# Side-chain swaps in a minibinder against a Clostridium ParA family protein

The target was a ParA family protein from Clostridium.

Target sequence: MKVISLINLKGGVGKTISSINIACILASKGNSVLIIDNDKQGNTSKFFNVHDYDEPGISEVLTIKDFDIKRVIKNTKYSGLDVVQANMTLLRANKEILMDVSRPQQTRLKRALKKIEYKYDYCIIDNAPDINMSIINALVASDDVLVPIKVDKFAFDGLEPDLRTVKRISL

Starting minibinder: SPRRLVLIAVITNDDGTITVKIVALDLANDGEILLNEEKIVKSEEEAEKIIEELKKKYGDEYAYIIRPLKAEDLN

Folding the sequences together gives this model.
Amino acid sequence: MKVISLINLKGGVGKTISSINIACILASKGNSVLIIDNDKQGNTSKFFNVHDYDEPGISEVLTIKDFDIKRVIKNTKYSGLDVVQANMTLLRANKEILMDVSRPQQTRLKRALKKIEYKYDYCIIDNAPDINMSIINALVASDDVLVPIKVDKFAFDGLEPDLRTVKRISL
Amino acid sequence: SPRRLVLIAVITNDDGTITVKIVALDLANDGEILLNEEKIVKSEEEAEKIIEELKKKYGDEYAYIIRPLKAEDLN
């Protein structure tokens, strides 16, 4: 499984649109893809209609010891694409990680993803712009980081990705 | 392959000051947190000096992700 974090220079919908488009393109090519919403605003979760404050998501993966990430994976309407939601509980989750010194703080997502690496070819992580423990967990779990330089829509008939729209950093 | 990462957020505050958030990670060592700092400076020039000092300290072995943000982007 290849884990790719998106980190945008500026907040807003452009980051989320890029994460969703990359995940959908990879799934349309016959890959099994997991997209993880890692933003308390939950814009990726809202796009896939899985945003729910009262349901578990990335917050429980990061905070509950030995939490089974499979319990929070939802199918999407896009074949080969599954999602893990985020909501405003992630704000509290980030504080809980910092206060918990009983186990490693930065490797929680990496360890959770290791248990499901057989299920997916790609994992795309849609990260919030701030620097916190949930973003650190995403970066520690990632093989690559994509930094959008310009926020452009992908053309439907475009066969070549515009490499000028993203900067790739191998980790 | 061993990786080391410096993540920097350069946040323009409403009062014209700049917050510089800095995290350094040793990804070859389970993402060990080598640095986790926040500094407040008066100008973009001062923020750029901090970034240049970090690049001298950590060198070319580190990947650098530097993000200009506004305080409203963090809400």

Every structure and binding outcome here is a prediction, with no experimental measurement behind it.

## The sheet face and the chain ends

R67M outperformed the starting design in silico and became the template, the best design so far on which further swaps were made. In binder strand 4, R67 had rested against target I7, L9 and P129 and hydrogen-bonded to the P129 backbone. Methionine gave up that bond but extended the packing to target D130 and I131, while binder K21 traded its salt bridge with D130 for contact with I131. A flexible, uncharged chain probably suited this largely nonpolar site better.

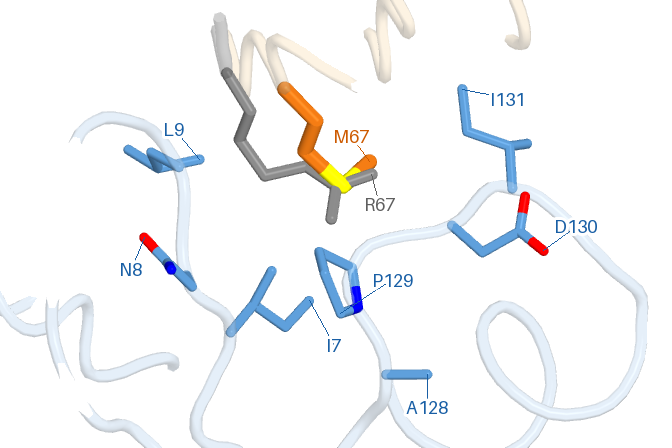
R67M, with the old side chain in gray, the new in orange, and target residues including I7, L9, P129, D130 and I131 in blue. Here and below, any dashes link polar atoms that lie close in one sampled model; only those that persist from model to model count as bonds in the text.

With P2K, predicted affinity increased, and the swap was carried forward. Proline, in the binder's N-terminal loop, had only grazed target S170 and L171. Lysine formed a salt bridge with target D143 and a hydrogen bond to the S142 backbone, and binder R3 now paired backbone to backbone with target L171. Both the positive charge and the release of proline's constraint may have helped.

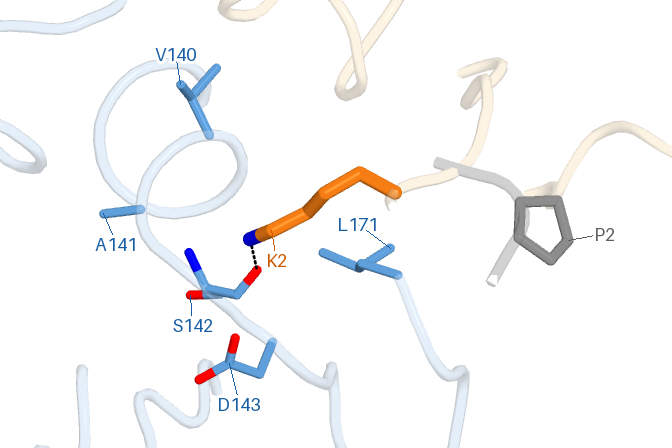
P2K near target S142, D143 and L171, with the old binder laid onto the new pose.

The variant A9R+L25M underperformed the template in silico and was dropped. In strand 1, arginine kept alanine's contact with target I131 and added a salt bridge to D130 and a hydrogen bond to the P129 backbone. In strand 2, methionine met target I136 as leucine had. Binder K21, however, lost its hold on I131. Crowding may have outweighed the new polar bonds, although neither swap was tested alone.

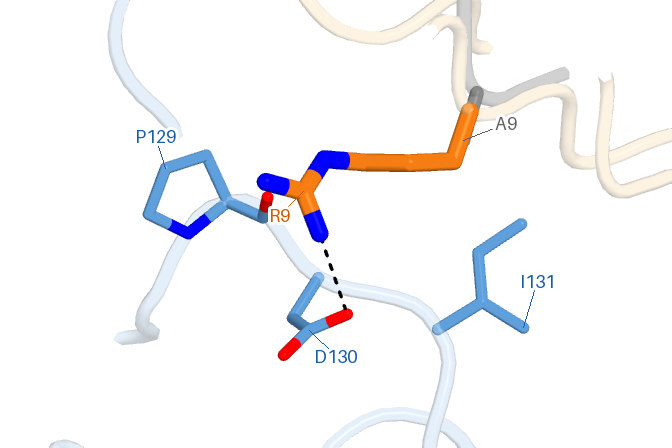
A9R beside target P129, D130 and I131.

D73E left predicted affinity about the same, so the template kept D73. Neither acid made a lasting contact with the target from this position in the binder's C-terminal loop. Lengthening the side chain while keeping its charge apparently gave the interface nothing new.

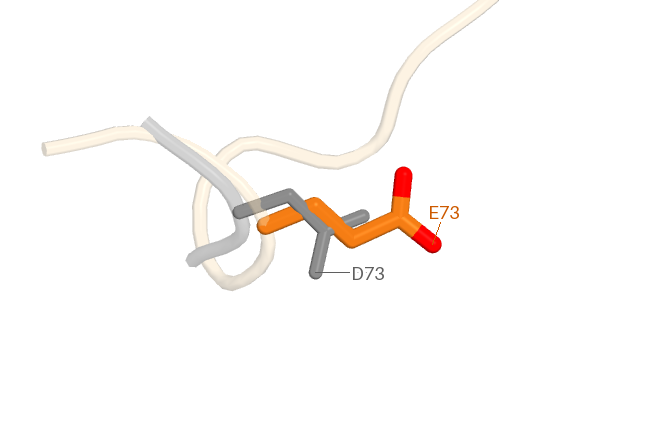
D73E, with no target residue close enough to be drawn.

Predicted affinity decreased with A9M+D30N, and the template stood. Methionine at binder position 9 reached target D130 as well as I131. In the loop before strand 3, asparagine stayed against target T107 but lacked the charge for the salt bridge that D30 had made with target K110. Binder R3 also came away from target L171. Either the extra bulk or the missing charge could have been responsible.

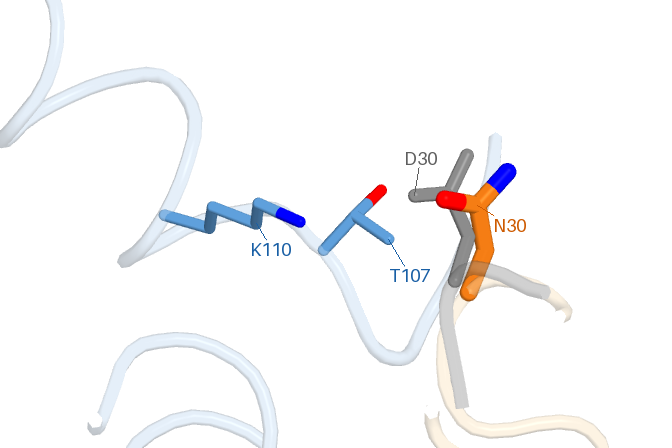
D30N with target T107 and K110.

K2L underperformed in silico, so lysine stayed. Leucine could form neither the salt bridge with target D143 nor the hydrogen bond to the S142 backbone, and it merely brushed target S170 and L171, much as proline had. The backbone pairing of binder R3 with L171 also disappeared. This suggested that the earlier gain had depended on lysine itself, beyond the removal of proline.

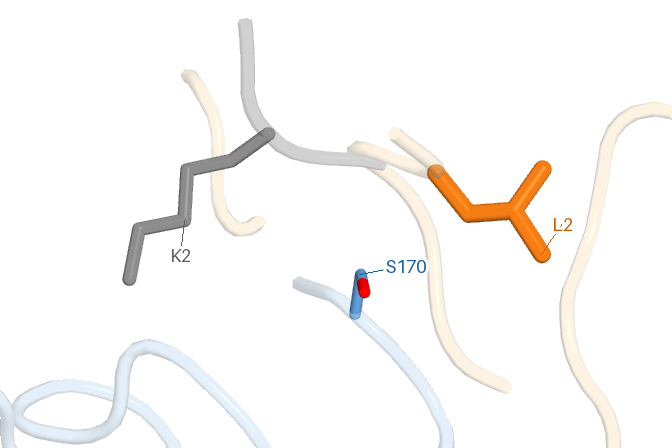
K2L near target S170, with the old binder superimposed on the new pose.

L7K decreased predicted affinity sharply and was not kept. Binder L7, in strand 1, had lain against target I131 and L139. Lysine still touched I131 and hydrogen-bonded to the backbone of target P129 and D130, but it left L139, and binder M67 lost contact with P129. The new bonds probably could not repay the cost of stripping water from a charged group among nonpolar side chains.

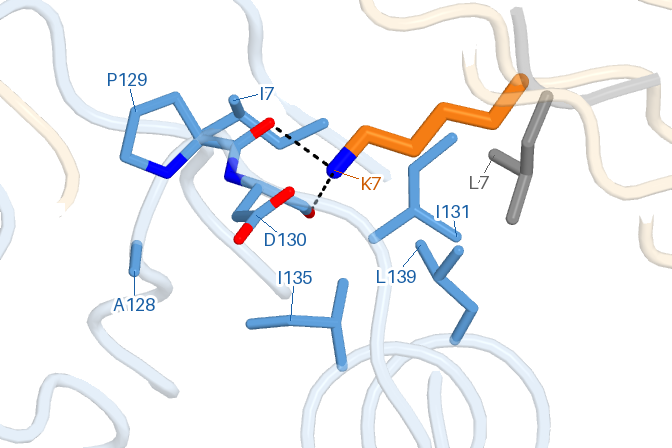
L7K among target residues including P129, D130, I131 and L139.

## Strand 4 and the rim of the interface

E61K+P68H outperformed the template in silico and replaced it. Binder position 61, in a loop, had no persistent target contact with either charge. In strand 4, P68 had leaned on target L9, whereas histidine made a backbone-to-backbone hydrogen bond with it. Proline has no amide hydrogen and restricts strand geometry, so its replacement plausibly allowed this pairing. A contribution from E61K could not be excluded, since the swaps came together.

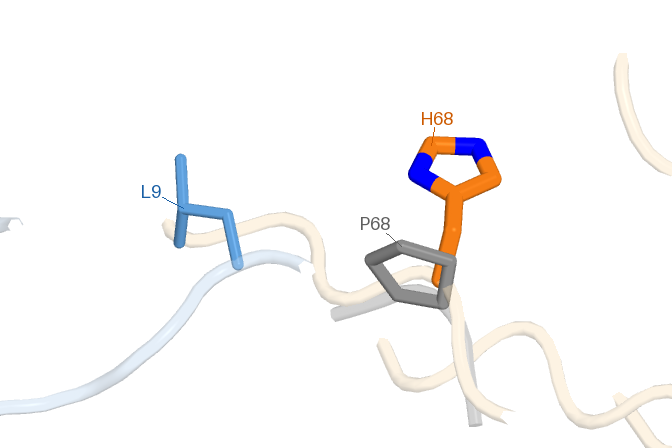
P68H next to target L9.

For K2V+I66N, predicted affinity decreased, and neither swap was retained. Valine exchanged lysine's hydrogen bond to the target S142 backbone for a backbone pairing with target S170, while binder R3 lost its bonds to S170 and L171. Binder position 66, in strand 4, only skimmed target L9 before and after. The result resembled that of K2L, but asparagine's weaker preference for strands may also have mattered.

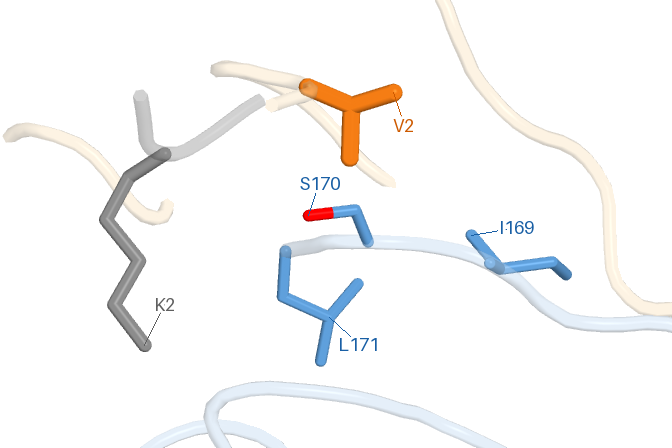
K2V near target I169, S170 and L171, with the old binder overlaid on the new pose.

E32L performed about as well as the template in silico and was not adopted. Glutamate and leucine alike made only glancing contact with target Q106 from binder strand 3. The position seemed too peripheral for its charge or hydrophobicity to count for much.

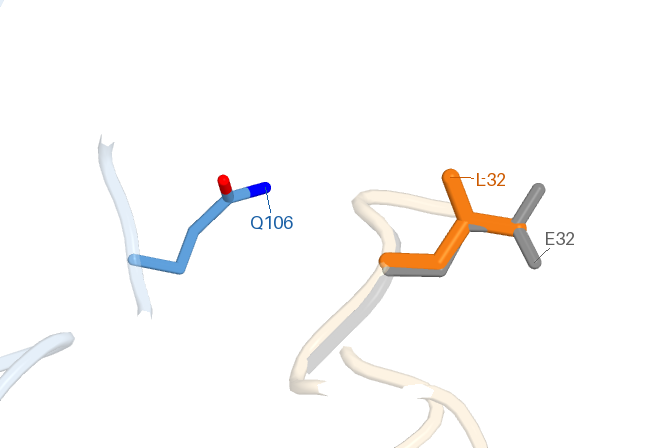
E32L beside target Q106.

The swap L74N decreased predicted affinity, leaving the template unchanged. In the binder's C-terminal loop, L74 had sat against target D130 and hydrogen-bonded through its backbone to target K40. Asparagine held no stable contact, and at the binder's other end K2 and R3 lost their hydrogen bonds to the target. Leucine's nonpolar bulk may have held the tail where its backbone could reach K40.

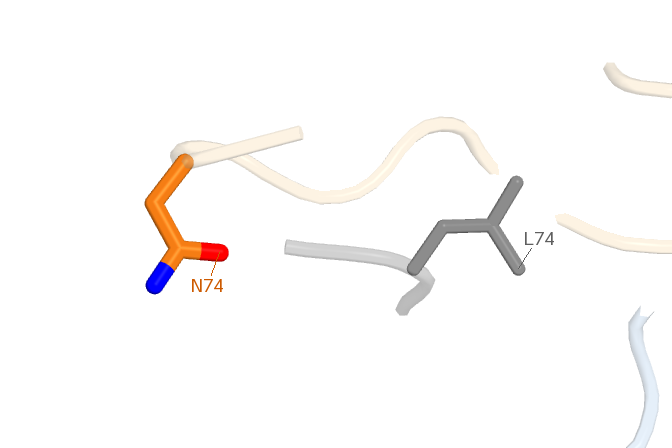
L74N, with the old binder laid onto the new pose and no target residue near enough to be drawn.

Together, R3Y+L27F underperformed in silico and were set aside. Binder R3 had hydrogen-bonded to the backbone of target S170 and L171 and rested on L171, whereas tyrosine found no regular partner. At binder loop position 27, phenylalanine kept leucine's contacts with target V140 and L171 and added L139, which binder L5 no longer reached. The ring may have displaced existing packing, but its effect could not be separated from the loss of arginine.

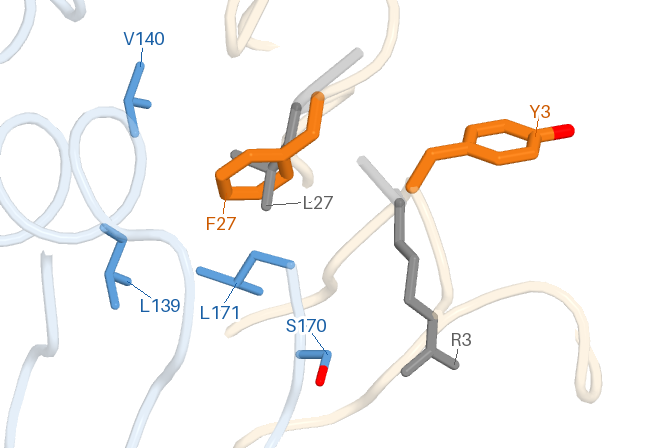
L27F and R3Y with target L139, V140, S170 and L171.

## The sheet over target I131 and the loop by target K110

Predicted affinity held roughly level with R3S+L7A, and the template was retained. Serine lost arginine's contacts with target S170 and L171, alanine scarcely reached target I131 and L139, and binder K2 let go of target S142. New contacts formed from binder S1, V23 and D30 to target S170, I136 and Q106, respectively. These may have compensated, though the contacts did not clearly explain the result. Neither R3 nor L7 appeared indispensable, which pointed to the added lysine as the problem in L7K.

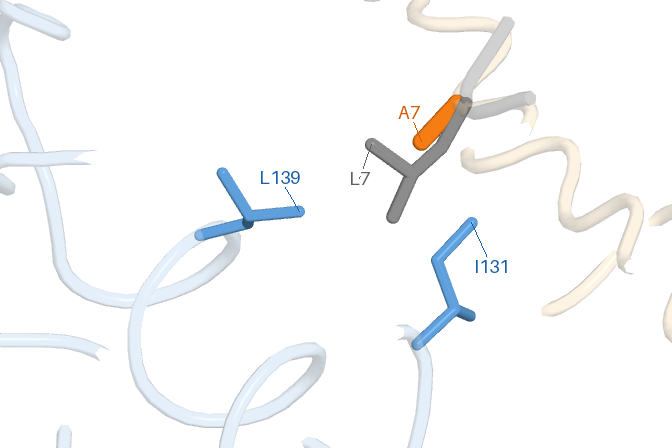
L7A facing target I131 and L139.

V23P underperformed by a wide margin in silico, and valine stayed. Both residues touched target I131 from binder strand 2, so the local contact did not account for the drop. Losses appeared elsewhere, between binder R3, L5 and I33 and target L171, L139 and Q106, respectively. Proline probably disturbed the hydrogen bonding and shape of the sheet that presented these residues.

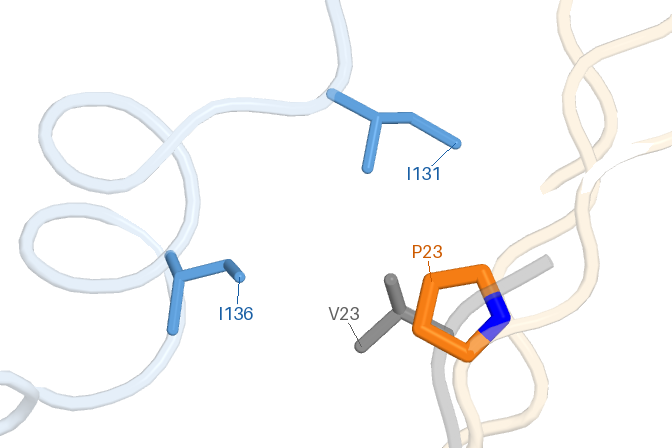
V23P with target I131 and I136.

A decrease in predicted affinity followed A9M+I33V, which was discarded. Methionine again added target D130 to alanine's contact with I131, and this time binder L74 lost D130. In strand 3, the shorter valine nearly lost touch with target Q106, and the backbone bond from binder G31 to Q106 went too. Crowding at position 9 and looser packing at position 33 were both plausible causes.

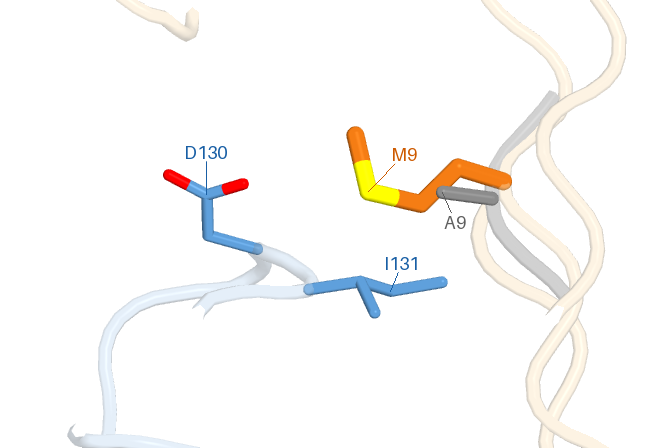
A9M against target D130 and I131.

With M67L, predicted affinity decreased steeply, so methionine remained. Leucine kept contact with target I7, L9 and D130 but missed P129 and I131, and binder K2 and R3 lost their hydrogen bonds to the target. Hydrophobicity alone was evidently not enough. Taken with R67M, this suggested that the site preferred a chain that was unbranched and far-reaching as well as uncharged.

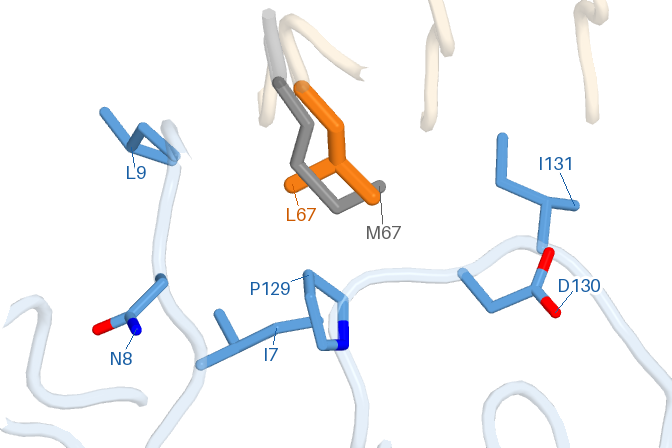
M67L among target I7, N8, L9, P129, D130 and I131.

The pair A9V+D30L underperformed the template in silico and was not carried forward. Valine touched target D130 in addition to I131, while binder M67 lost I131. Leucine kept aspartate's contact with target T107 but could not form the salt bridge with target K110. As in A9M+D30N, added bulk and lost charge arrived together, so neither could be singled out.

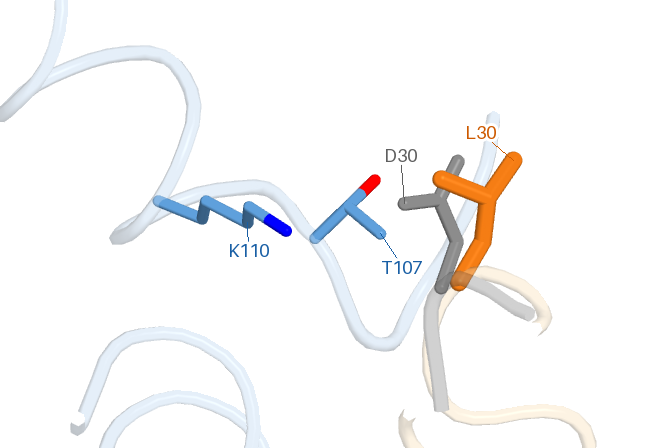
D30L beside target T107 and K110.

## The interface as a whole

The best design carried P2K+E61K+R67M+P68H. It far outperformed the starting minibinder in silico, and its interface was predicted with confidence.

Its sequence: SKRRLVLIAVITNDDGTITVKIVALDLANDGEILLNEEKIVKSEEEAEKIIEELKKKYGDKYAYIIMHLKAEDLN

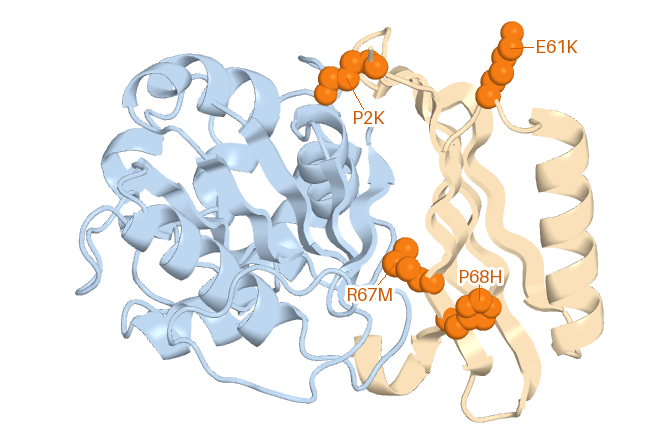
The whole final complex, with the target in pale blue, the binder in pale orange, and side chains that differ from the start as orange spheres.

The predictions favored a nonpolar binder face, made of L5, L7, A9, V23, L25 and L27, over target I131, I136, L139, V140 and L171. Beside it, methionine at binder position 67 spanned target I7, L9 and P129 to I131, and did better than either arginine or leucine. A backbone at binder position 68 able to pair with target L9 also looked useful, though it was seen only alongside E61K.

At the rim, the predictions favored lysine at binder position 2, near target S142 and D143, although its salt bridge was no longer evident in the best design. They also favored leucine at binder position 74, by target D130 and K40. Aspartate at position 30, facing target K110, and a small residue at position 9 seemed worth keeping: every variant that replaced either underperformed, though always with a second swap present.

The clearest things to avoid were lysine at binder position 7, proline at 23 and leucine at 67. Extra contacts did not reliably increase predicted affinity, particularly where they brought charge or bulk into the packing around target I131.